# Side-chain recognition between an antibody Fv and a BclA C-terminal domain protein

The target was a BclA C-terminal domain-containing protein from Bacillota, and the sequence used may represent a single domain of it.

Target sequence: MILGGTNIPLSNNQSLGNFTVNASNDIFTIPVTGRYHLTYQVNTTTSLLAGTRLLLNASTPIPGSIFSPTLSTSNYSNNLITNLNAGNTISLQLFGILSVVNLVGGGSTGASLTIIRID

Starting Fv sequence: VH: EVQLVQSGAEVKKPGASVKVSCKASGYTSTRSLDHWVRQAPGQGLEWIGGIFPPPGETKYRRKFQGRVTMTADTSTSTVYMELSSLRSEDTAVYYCTRPDMNSPFGEKEYWGQGTLVTVSS VL: DVQVTQSPSSLSASVGDRVTITCRSSQSISSILGYYLLSWYLHKPGKAPQLLIYGASNRASGVPDRFSGSGSGTDFTLTISSLQPEDFATYYCLQWYNYRGTFGQGTKVEIK

The predicted pose of the binder on its target:
């Protein structure tokens, strides 16, 4: 059995403005309908056969957000522009995981998610 | 809804090879994580191996290394498991399975109907 | 390869009983992301295995509330809080380590 994935908690260095986040720091709520620039990175301590994506409303992969590398890697990133509505949620997910996953630390960015409204 | 349909039952002699197919119908992800499980009569479930997304990386249980080959044809949404140098203890029902890649946490998965492979002289 | 041992190998129980099955792994891998690569399956003759629990403690889609999973490290437990007639089956745990899966040997649950 292959697991679908796990949301990545993003608890450090938050700058939310009018965005809100759930208690687990892994689901972020969009405050205003608009067009958004989304960018993320995930850095793991070991190379994995995994992918990364953004989920709309906890379940739907956002088209253009998926990064599915052709080789095992420890660095995952993507960016896209998409329309979002007020009340939509965004979460960053690492998927296809069949091994222990640790994010880098010690002052290095383990994971980040940036959401900027552009109109 | 995705359905996994496996090829039909096979009867083989010792030393032969068998190739079982598993075709997905319905929507499919561009990232497929398929694996194979068998159950011999009177035995428990046994994981054989899996094929991972491009470039089709494979991982096999050690006891099958060298005898099993898994391949995928993404254009037809079909994966294959070939087991060579068959022995009587390879008689089993063989299942393919994959997660629903649009399920965000692995809460849903699909299983084929099973393929009986009988190895007898 | 990881070794996974279930206990008991079989048990007999009555409808309404609380049933507990354990799974012990030779390899412990805790994830900083907070879950374990351990699943529980139900298997009946002539049918494909059915996922019950994923990530050690989460019920799969459509699985009744009477099924629950717990545990950490190397020791994991499946609990059926009130056994029903349809729960007569063989139960397996499956652990993933380094992209390879290992099933426990199974626990056959028989109704008295």
């Amino acid at each position: 059995m292959i697991l679908g994935g796990t949301n990545i908690p993003l608890s450090n260095n938050q700058s939310l403005g009018n965005f809100t986040v759930n208690a687990s720091n892994d689901i972020f709520t969009i405050p205003v309908t608009g067009r958004y620039h989304l960018t993320y990175q995930v850095n793991t301590t070991t190379s994995l056969l995994a992918g990364t994506r953004l989920l709309l409303n906890a379940s739907t992969p956002i088209p253009g957000s998926i990064f599915s590398p052709t080789l095992s890697t420890s660095n995952y990133s993507n960016n896209l522009i998409t329309n979002l509505n007020a009340g939509n949620t965004i979460s960053l997910q690492l998927f296809g995981i069949l091994s222990v996953v640790n994010l880098v630390g010690g002052g290095s960015t383990g994971a980040s998610l940036t959401i900027i409204r552009i109109d | 809804e995705v359905q996994l349909v496996q090829s039909g039952a096979e009867v083989k002699k010792p030393g032969a090879s068998v190739k079982v197919s598993c075709k997905a119908s319905g929507y499919t992800s561009t990232r497929s994580l398929d694996h194979w499980v068998r159950q011999a009569p009177g035995q428990g479930l046994e994981w054989i191996g899996g094929i991972f997304p491009p470039p089709g990386e494979t991982k096999y249980r050690r006891k099958f290394q060298g005898r099993v080959t898994m391949t995928a044809d993404t254009s037809t949404s079909t994966v294959y498991m070939e087991l060579s140098s068959l022995r009587s203890e390879d008689t089993a029902v063989y299942y393919c399975t994959r997660p629903d890649m649009n399920s965000p946490f692995g809460e849903k998965e699909y299983w084929g109907q099973g393929t009986l492979v009988t190895v007898s002289s | 390869d990881v070794q996974v041992t279930q206990s008991p190998s079989s048990l007999s129980a009555s409808v309404g009983d609380r049933v507990t099955i354990t799974c012990r792994s030779s390899q412990s891998i805790s994830s900083i992301l907070g879950y374990y690569l351990l699943s529980w399956y139900l298997h009946k003759p002539g049918k494909a295995p059915q996922l019950l629990i994923y990530g050690a403690s989460n019920r799969a889609s459509g699985v009744p509330d009477r099924f629950s999973g717990s545990g950490s490290g190397t020791d994991f437990t499946l609990t059926i809080s009130s056994l029903q007639p349809e729960d007569f089956a063989t139960y397996y745990c499956l652990q993933w380590y380094n992209y390879r899966g290992t099933f426990g040997q199974g626990t056959k649950v028989e109704i008295k």

The site lay mostly on loops. It included the target's N-terminal segment, the neighbourhoods of L49 and T70, and the largely nonpolar stretch from F95 to L103. Numbering is sequential along each chain and follows no antibody scheme.

All structures and outcomes here were computed by a structure prediction model, not measured, and real binding may differ. Each round was compared with the template, meaning the best design up to that point.

## Round 1: heavy-chain R31Y and S103G

Heavy-chain R31Y and S103G together were predicted to be harmless, ranking about level with the starting design, which remained the template. In CDR-H1, R31 had hydrogen-bonded to target S68 and rested against target F95, whereas tyrosine only grazed target L49, A50 and S68. In CDR-H3, glycine gained a backbone hydrogen bond to target R53, but heavy-chain P104 and F105 lost contacts with target G5 and N7. The gain may have offset the losses.

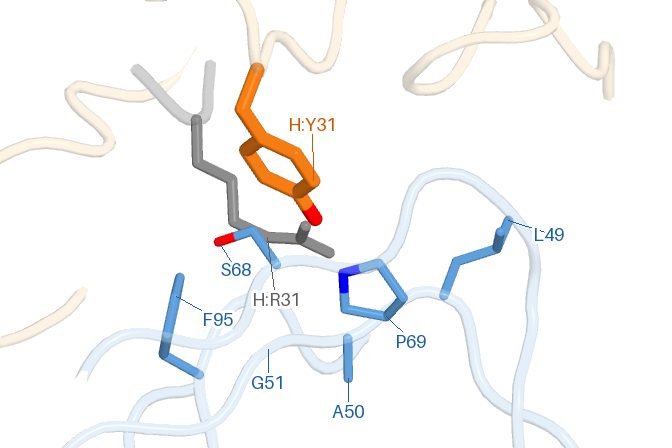
Heavy-chain R31Y near target L49, S68 and F95, with the old side chain in gray, the new one in orange and target residues in blue. The close-ups each come from a single predicted structure, whose polar contacts are dashed; the description keeps to bonds found in a majority of the models.

## Round 2: heavy-chain L33I and light-chain Y99F

The variant carrying heavy-chain L33I and light-chain Y99F ranked worse and was set aside. L33 in CDR-H1 had touched target I2. Y99 in CDR-L3 had lain against target L49, L98 and S99, with a hydrogen bond to the L49 backbone. Phenylalanine lacks the hydroxyl for that bond, a plausible cost, but the variant could not be placed reliably and neither replacement was tested alone.

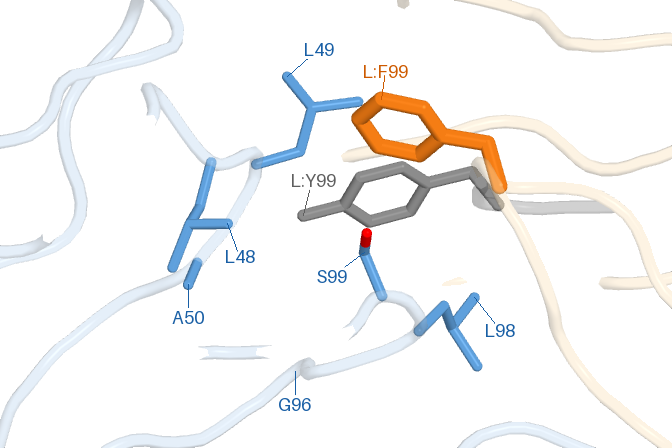
Light-chain Y99F, overlaid on the template's pose, beside target L49, L98 and S99.

## Round 3: light-chain I32Y and W96H

With light-chain I32Y and W96H, the modelled interaction got weaker, so the template stood. I32 in CDR-L1 had contacted target N102, while W96 in CDR-L3 had touched target M1 and L98 and hydrogen-bonded to the M1 backbone. The new arrangement was uncertain, although the smaller, more polar histidine would presumably cover those nonpolar residues less well.

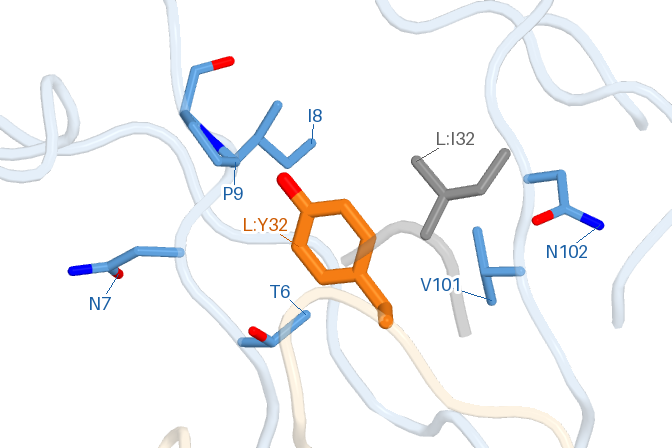
Light-chain I32Y, superimposed on the template's pose, near target P9, V101 and N102.

## Round 4: heavy-chain L33V and light-chain L94K

Heavy-chain L33V with light-chain L94K scored below the template and was not kept. The leucines had made nonpolar contacts with target I2 and M1, respectively. Valine has a shorter reach, and lysine brings a charge that is costly to bury. Either could have mattered, but no dependable pose emerged to show which.

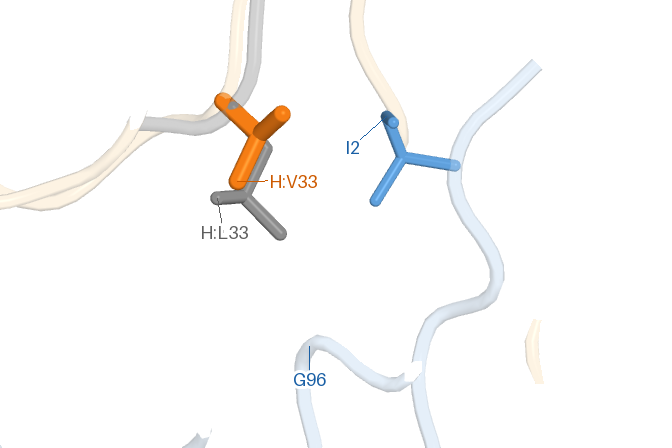
Heavy-chain L33V, laid onto the template's pose, with target I2 and G96.

## Round 5: heavy-chain L33Y and P55S

Heavy-chain L33Y and P55S increased the predicted affinity, and this variant became the template. Where leucine had met target I2, tyrosine lay against target L49 and L98. In CDR-H2, serine kept only a trace of proline's contact with target T70.

Nearby, heavy-chain R31 gained a hydrogen bond to the backbone of target S68, heavy-chain F52 moved from target L98 to L49, and heavy-chain E57 lost its packing against that same L49. An aromatic ring spanning the two leucines offered a reasonable explanation, although its effect was not separated from that of serine.

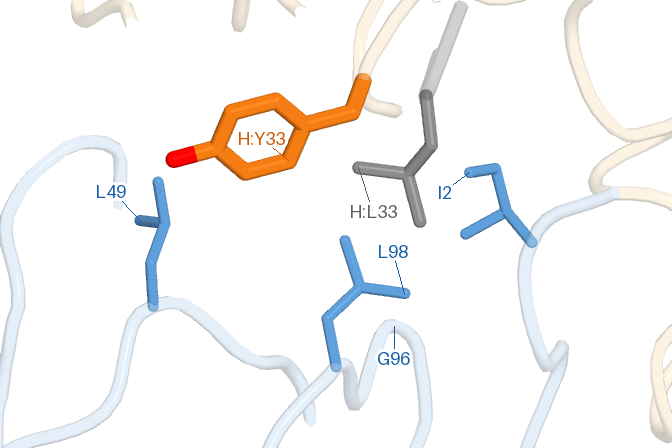
Heavy-chain L33Y among target I2, L49, G96 and L98.

## Round 6: heavy-chain G106P and light-chain L37G

Combining heavy-chain G106P with light-chain L37G was predicted to be very harmful, and the pair was dropped. G106 in CDR-H3 had skimmed target residues I2 to G5, and L37 in CDR-L1 had leaned on target L98 and S99. The variant had no trustworthy pose. Proline may have distorted one loop while glycine removed a useful nonpolar surface from the other.

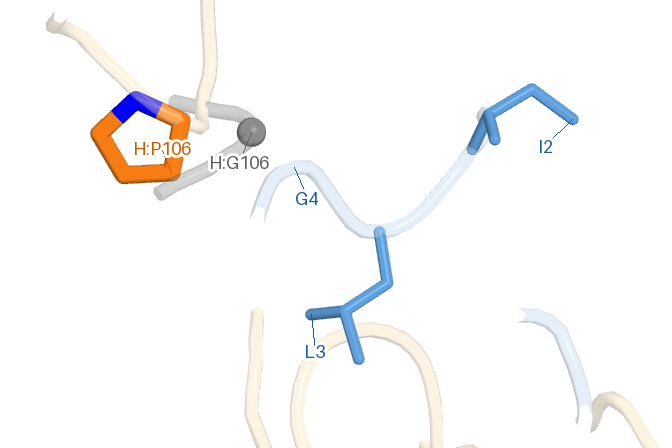
Heavy-chain G106P, overlaid on the template's pose, beside target I2, L3 and G4.

## Round 7: heavy-chain S103R and light-chain N98Y

Heavy-chain S103R plus light-chain N98Y ranked far worse, leaving the template unchanged. S103 had made only glancing contact with target G4, as had N98 in CDR-L3 with target L98 and S99. Such light contacts did not explain the size of the loss, and the new geometry was unresolved. There may have been too little room for larger side chains.

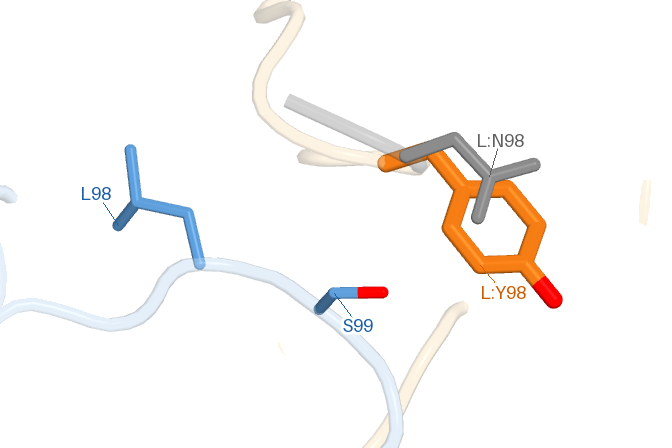
Light-chain N98Y next to target L98 and S99.

## Round 8: heavy-chain F52V and light-chain N98I

Predicted affinity decreased sharply with heavy-chain F52V and light-chain N98I, and neither was retained. F52 in CDR-H2 had covered target L49 and T70, a span that valine would struggle to match. Light-chain N98, at the edge of target L98 and S99, was again replaced in a much poorer variant. Without a reliable pose or a lone replacement, its importance remained only a suspicion.

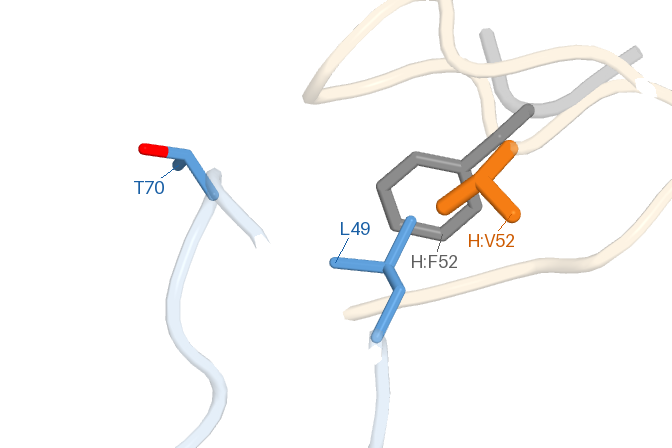
Heavy-chain F52V with target L49 and T70.

## Round 9: heavy-chain S55N and light-chain I32T

Heavy-chain S55N with light-chain I32T scored above the template and took its place. Serine had hardly reached target T70, whereas asparagine hydrogen-bonded to its backbone. Threonine exchanged isoleucine's packing against target N102 for a hydrogen bond to that residue. Both side chains thus found polar partners, which together may have outweighed the lost contact between heavy-chain E109 and target M1.

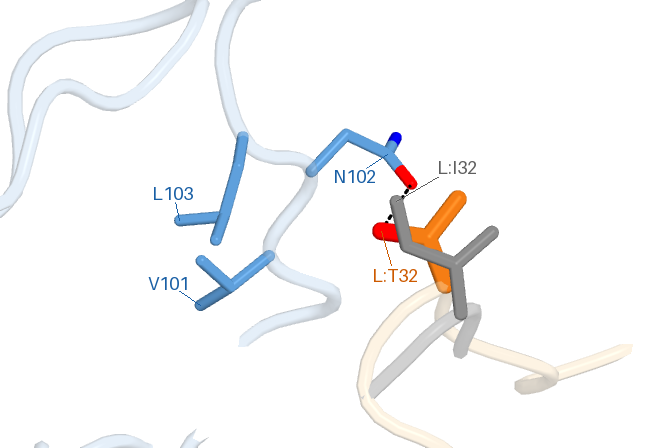
Light-chain I32T beside target V101, N102 and L103.

## Round 10: heavy-chain P104N and light-chain Y35E

After heavy-chain P104N and light-chain Y35E, the modelled interaction was weaker, and the template was kept. P104 in CDR-H3 had touched target L55 and S59 and used its backbone to bond with target G5 and Q93. Asparagine hydrogen-bonded to target Q93 and the A58 backbone.

Y35 in CDR-L1 had rested on target T6, I97 and V101 and bonded to the S99 and V101 backbones, while glutamate found no steady partner. Light-chain Y36 took over some of these contacts and light-chain L37 reached target V100, but light-chain T32 lost its bond to target N102. Exchanging a ring for a charge beside nonpolar residues probably contributed to the decline.

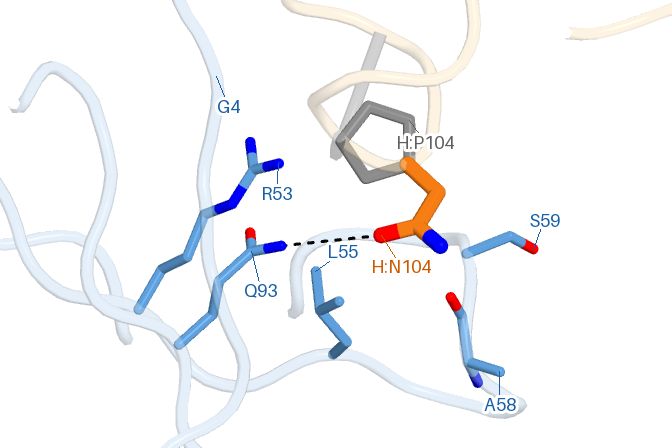
Heavy-chain P104N near target L55, A58, S59 and Q93.

## Round 11: light-chain L37F and W96Y

Light-chain L37F and W96Y scored far below the template and were discarded. Both original residues had contacted target L98, with L37 also meeting target S99 and W96 meeting target M1. The variant's placement was uncertain. Since both replacements preserved much nonpolar surface, the result suggested that shape mattered here as well.

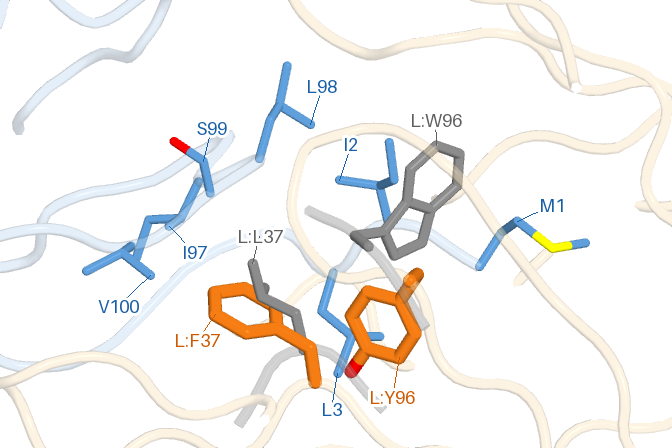
Light-chain L37F and W96Y around target M1, L98 and S99.

## Round 12: heavy-chain F52L and light-chain Y35V

Heavy-chain F52L and light-chain Y35V were jointly predicted to be harmful, so the template stayed. Leucine preserved the contact with target L49. Valine still touched target T6 but gave up tyrosine's packing and hydrogen bonds along target I97, S99 and V101. That loss seemed the likelier cause, and a new bond from heavy-chain E109 to the target M1 backbone apparently did not compensate.

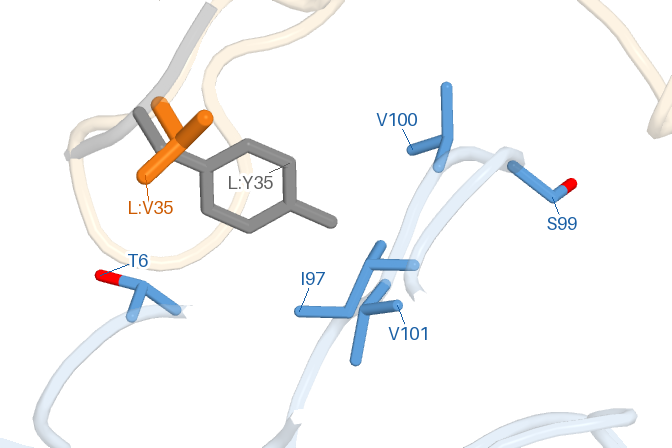
Light-chain Y35V with target T6, I97, S99 and V101.

## Round 13: heavy-chain P99I and light-chain T32I

With heavy-chain P99I and light-chain T32I, the modelled interaction got far stronger, and the variant became the template. The pose shifted. P99 in CDR-H3 had rested on target L3, whereas I99 only brushed target L98. The restored light-chain I32 gave up threonine's bond to target N102, nestled among target P9, V101 and L103, and paired backbones with V101.

Heavy-chain R31 traded a hydrogen bond to target S68 for bonds to the target L49 and P69 backbones. Heavy-chain M101 reached target L49, while heavy-chain P104 left target S59 and Q93. Earlier templates had also carried light-chain I32, so the gain probably reflected the rearranged interface more than that side chain alone.

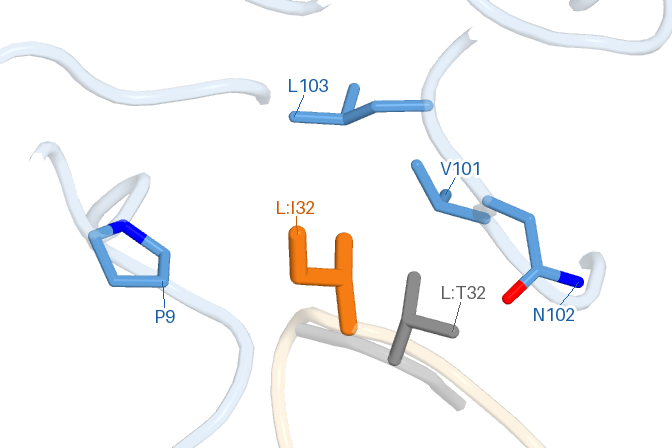
Light-chain T32I among target P9, V101, N102 and L103.

## Round 14: heavy-chain E57V and I99W

The pair heavy-chain E57V and I99W ranked far worse and was not carried forward. Position 57 in CDR-H2 stayed on the fringe of target L49. Tryptophan pressed against target G4, G96 and L98, and the pose shifted again. Heavy-chain S103 gained a bond to target R53, and light-chain Y35 regained target T6 and S99. However, heavy-chain S103 and P104 lost their backbone bonds with target G96, and heavy-chain M101 left target L49. The bulky ring may have gained its contacts by displacing the rest of CDR-H3.

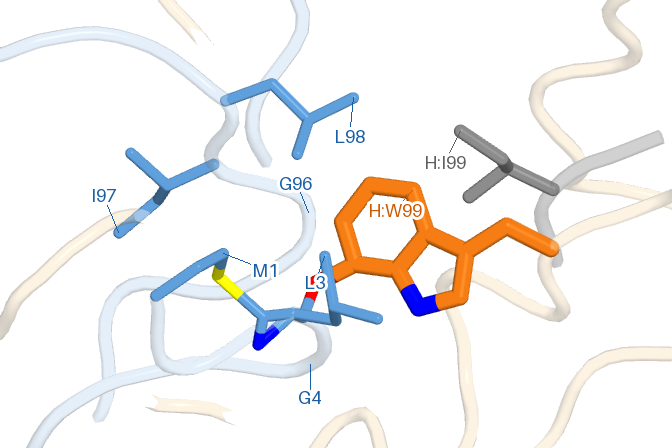
Heavy-chain I99W near target G4, G96 and L98.

## The resulting design: heavy-chain L33Y, P55N and P99I

The round 13 variant was the best overall, ranking far better than the start, with a confidently predicted interface. It differed from the start by three heavy-chain replacements.

Final sequence: VH: EVQLVQSGAEVKKPGASVKVSCKASGYTSTRSYDHWVRQAPGQGLEWIGGIFPPNGETKYRRKFQGRVTMTADTSTSTVYMELSSLRSEDTAVYYCTRIDMNSPFGEKEYWGQGTLVTVSS VL: DVQVTQSPSSLSASVGDRVTITCRSSQSISSILGYYLLSWYLHKPGKAPQLLIYGASNRASGVPDRFSGSGSGTDFTLTISSLQPEDFATYYCLQWYNYRGTFGQGTKVEIK

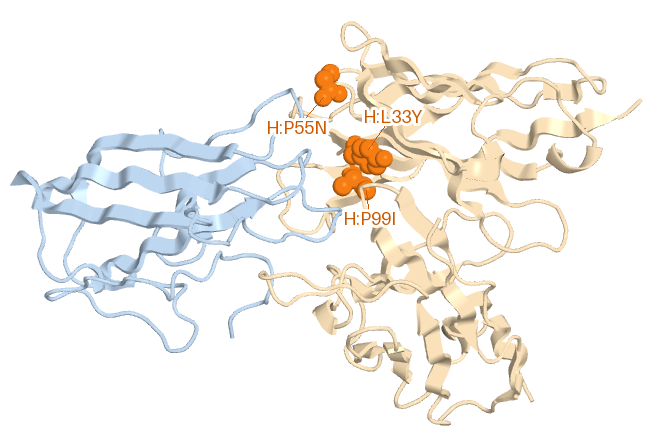
The whole final complex, with the target in pale blue, the binder in pale orange and side chains that differ from the start as orange spheres.

## What the predictions favored

The predictions favored aromatic and aliphatic cover for target L49 and L98, supplied by heavy-chain Y33, F52 and M101 and light-chain L37, W96 and Y99. Light-chain I32 and L33 added aliphatic packing around target V101, and the ring of light-chain Y35 met target I97.

Polar recognition in the best model centred on the target's backbone. Heavy-chain R31 and N55 offered hydrogen-bonding side chains to the loop from target S68 to T70. The main chains of heavy-chain S103 and P104 and light-chain N98 and Y99 paired with target G96 to L98.

Because replacements came in pairs, the cautions were inferences. The predictions disfavored variants with a charge at light-chain 35 or 94, smaller side chains at heavy-chain 52 or light-chain 35, 37 or 96, or great bulk at heavy-chain 99 or 103. They also favored leaving light-chain N98 and Y99 and heavy-chain G106 in place.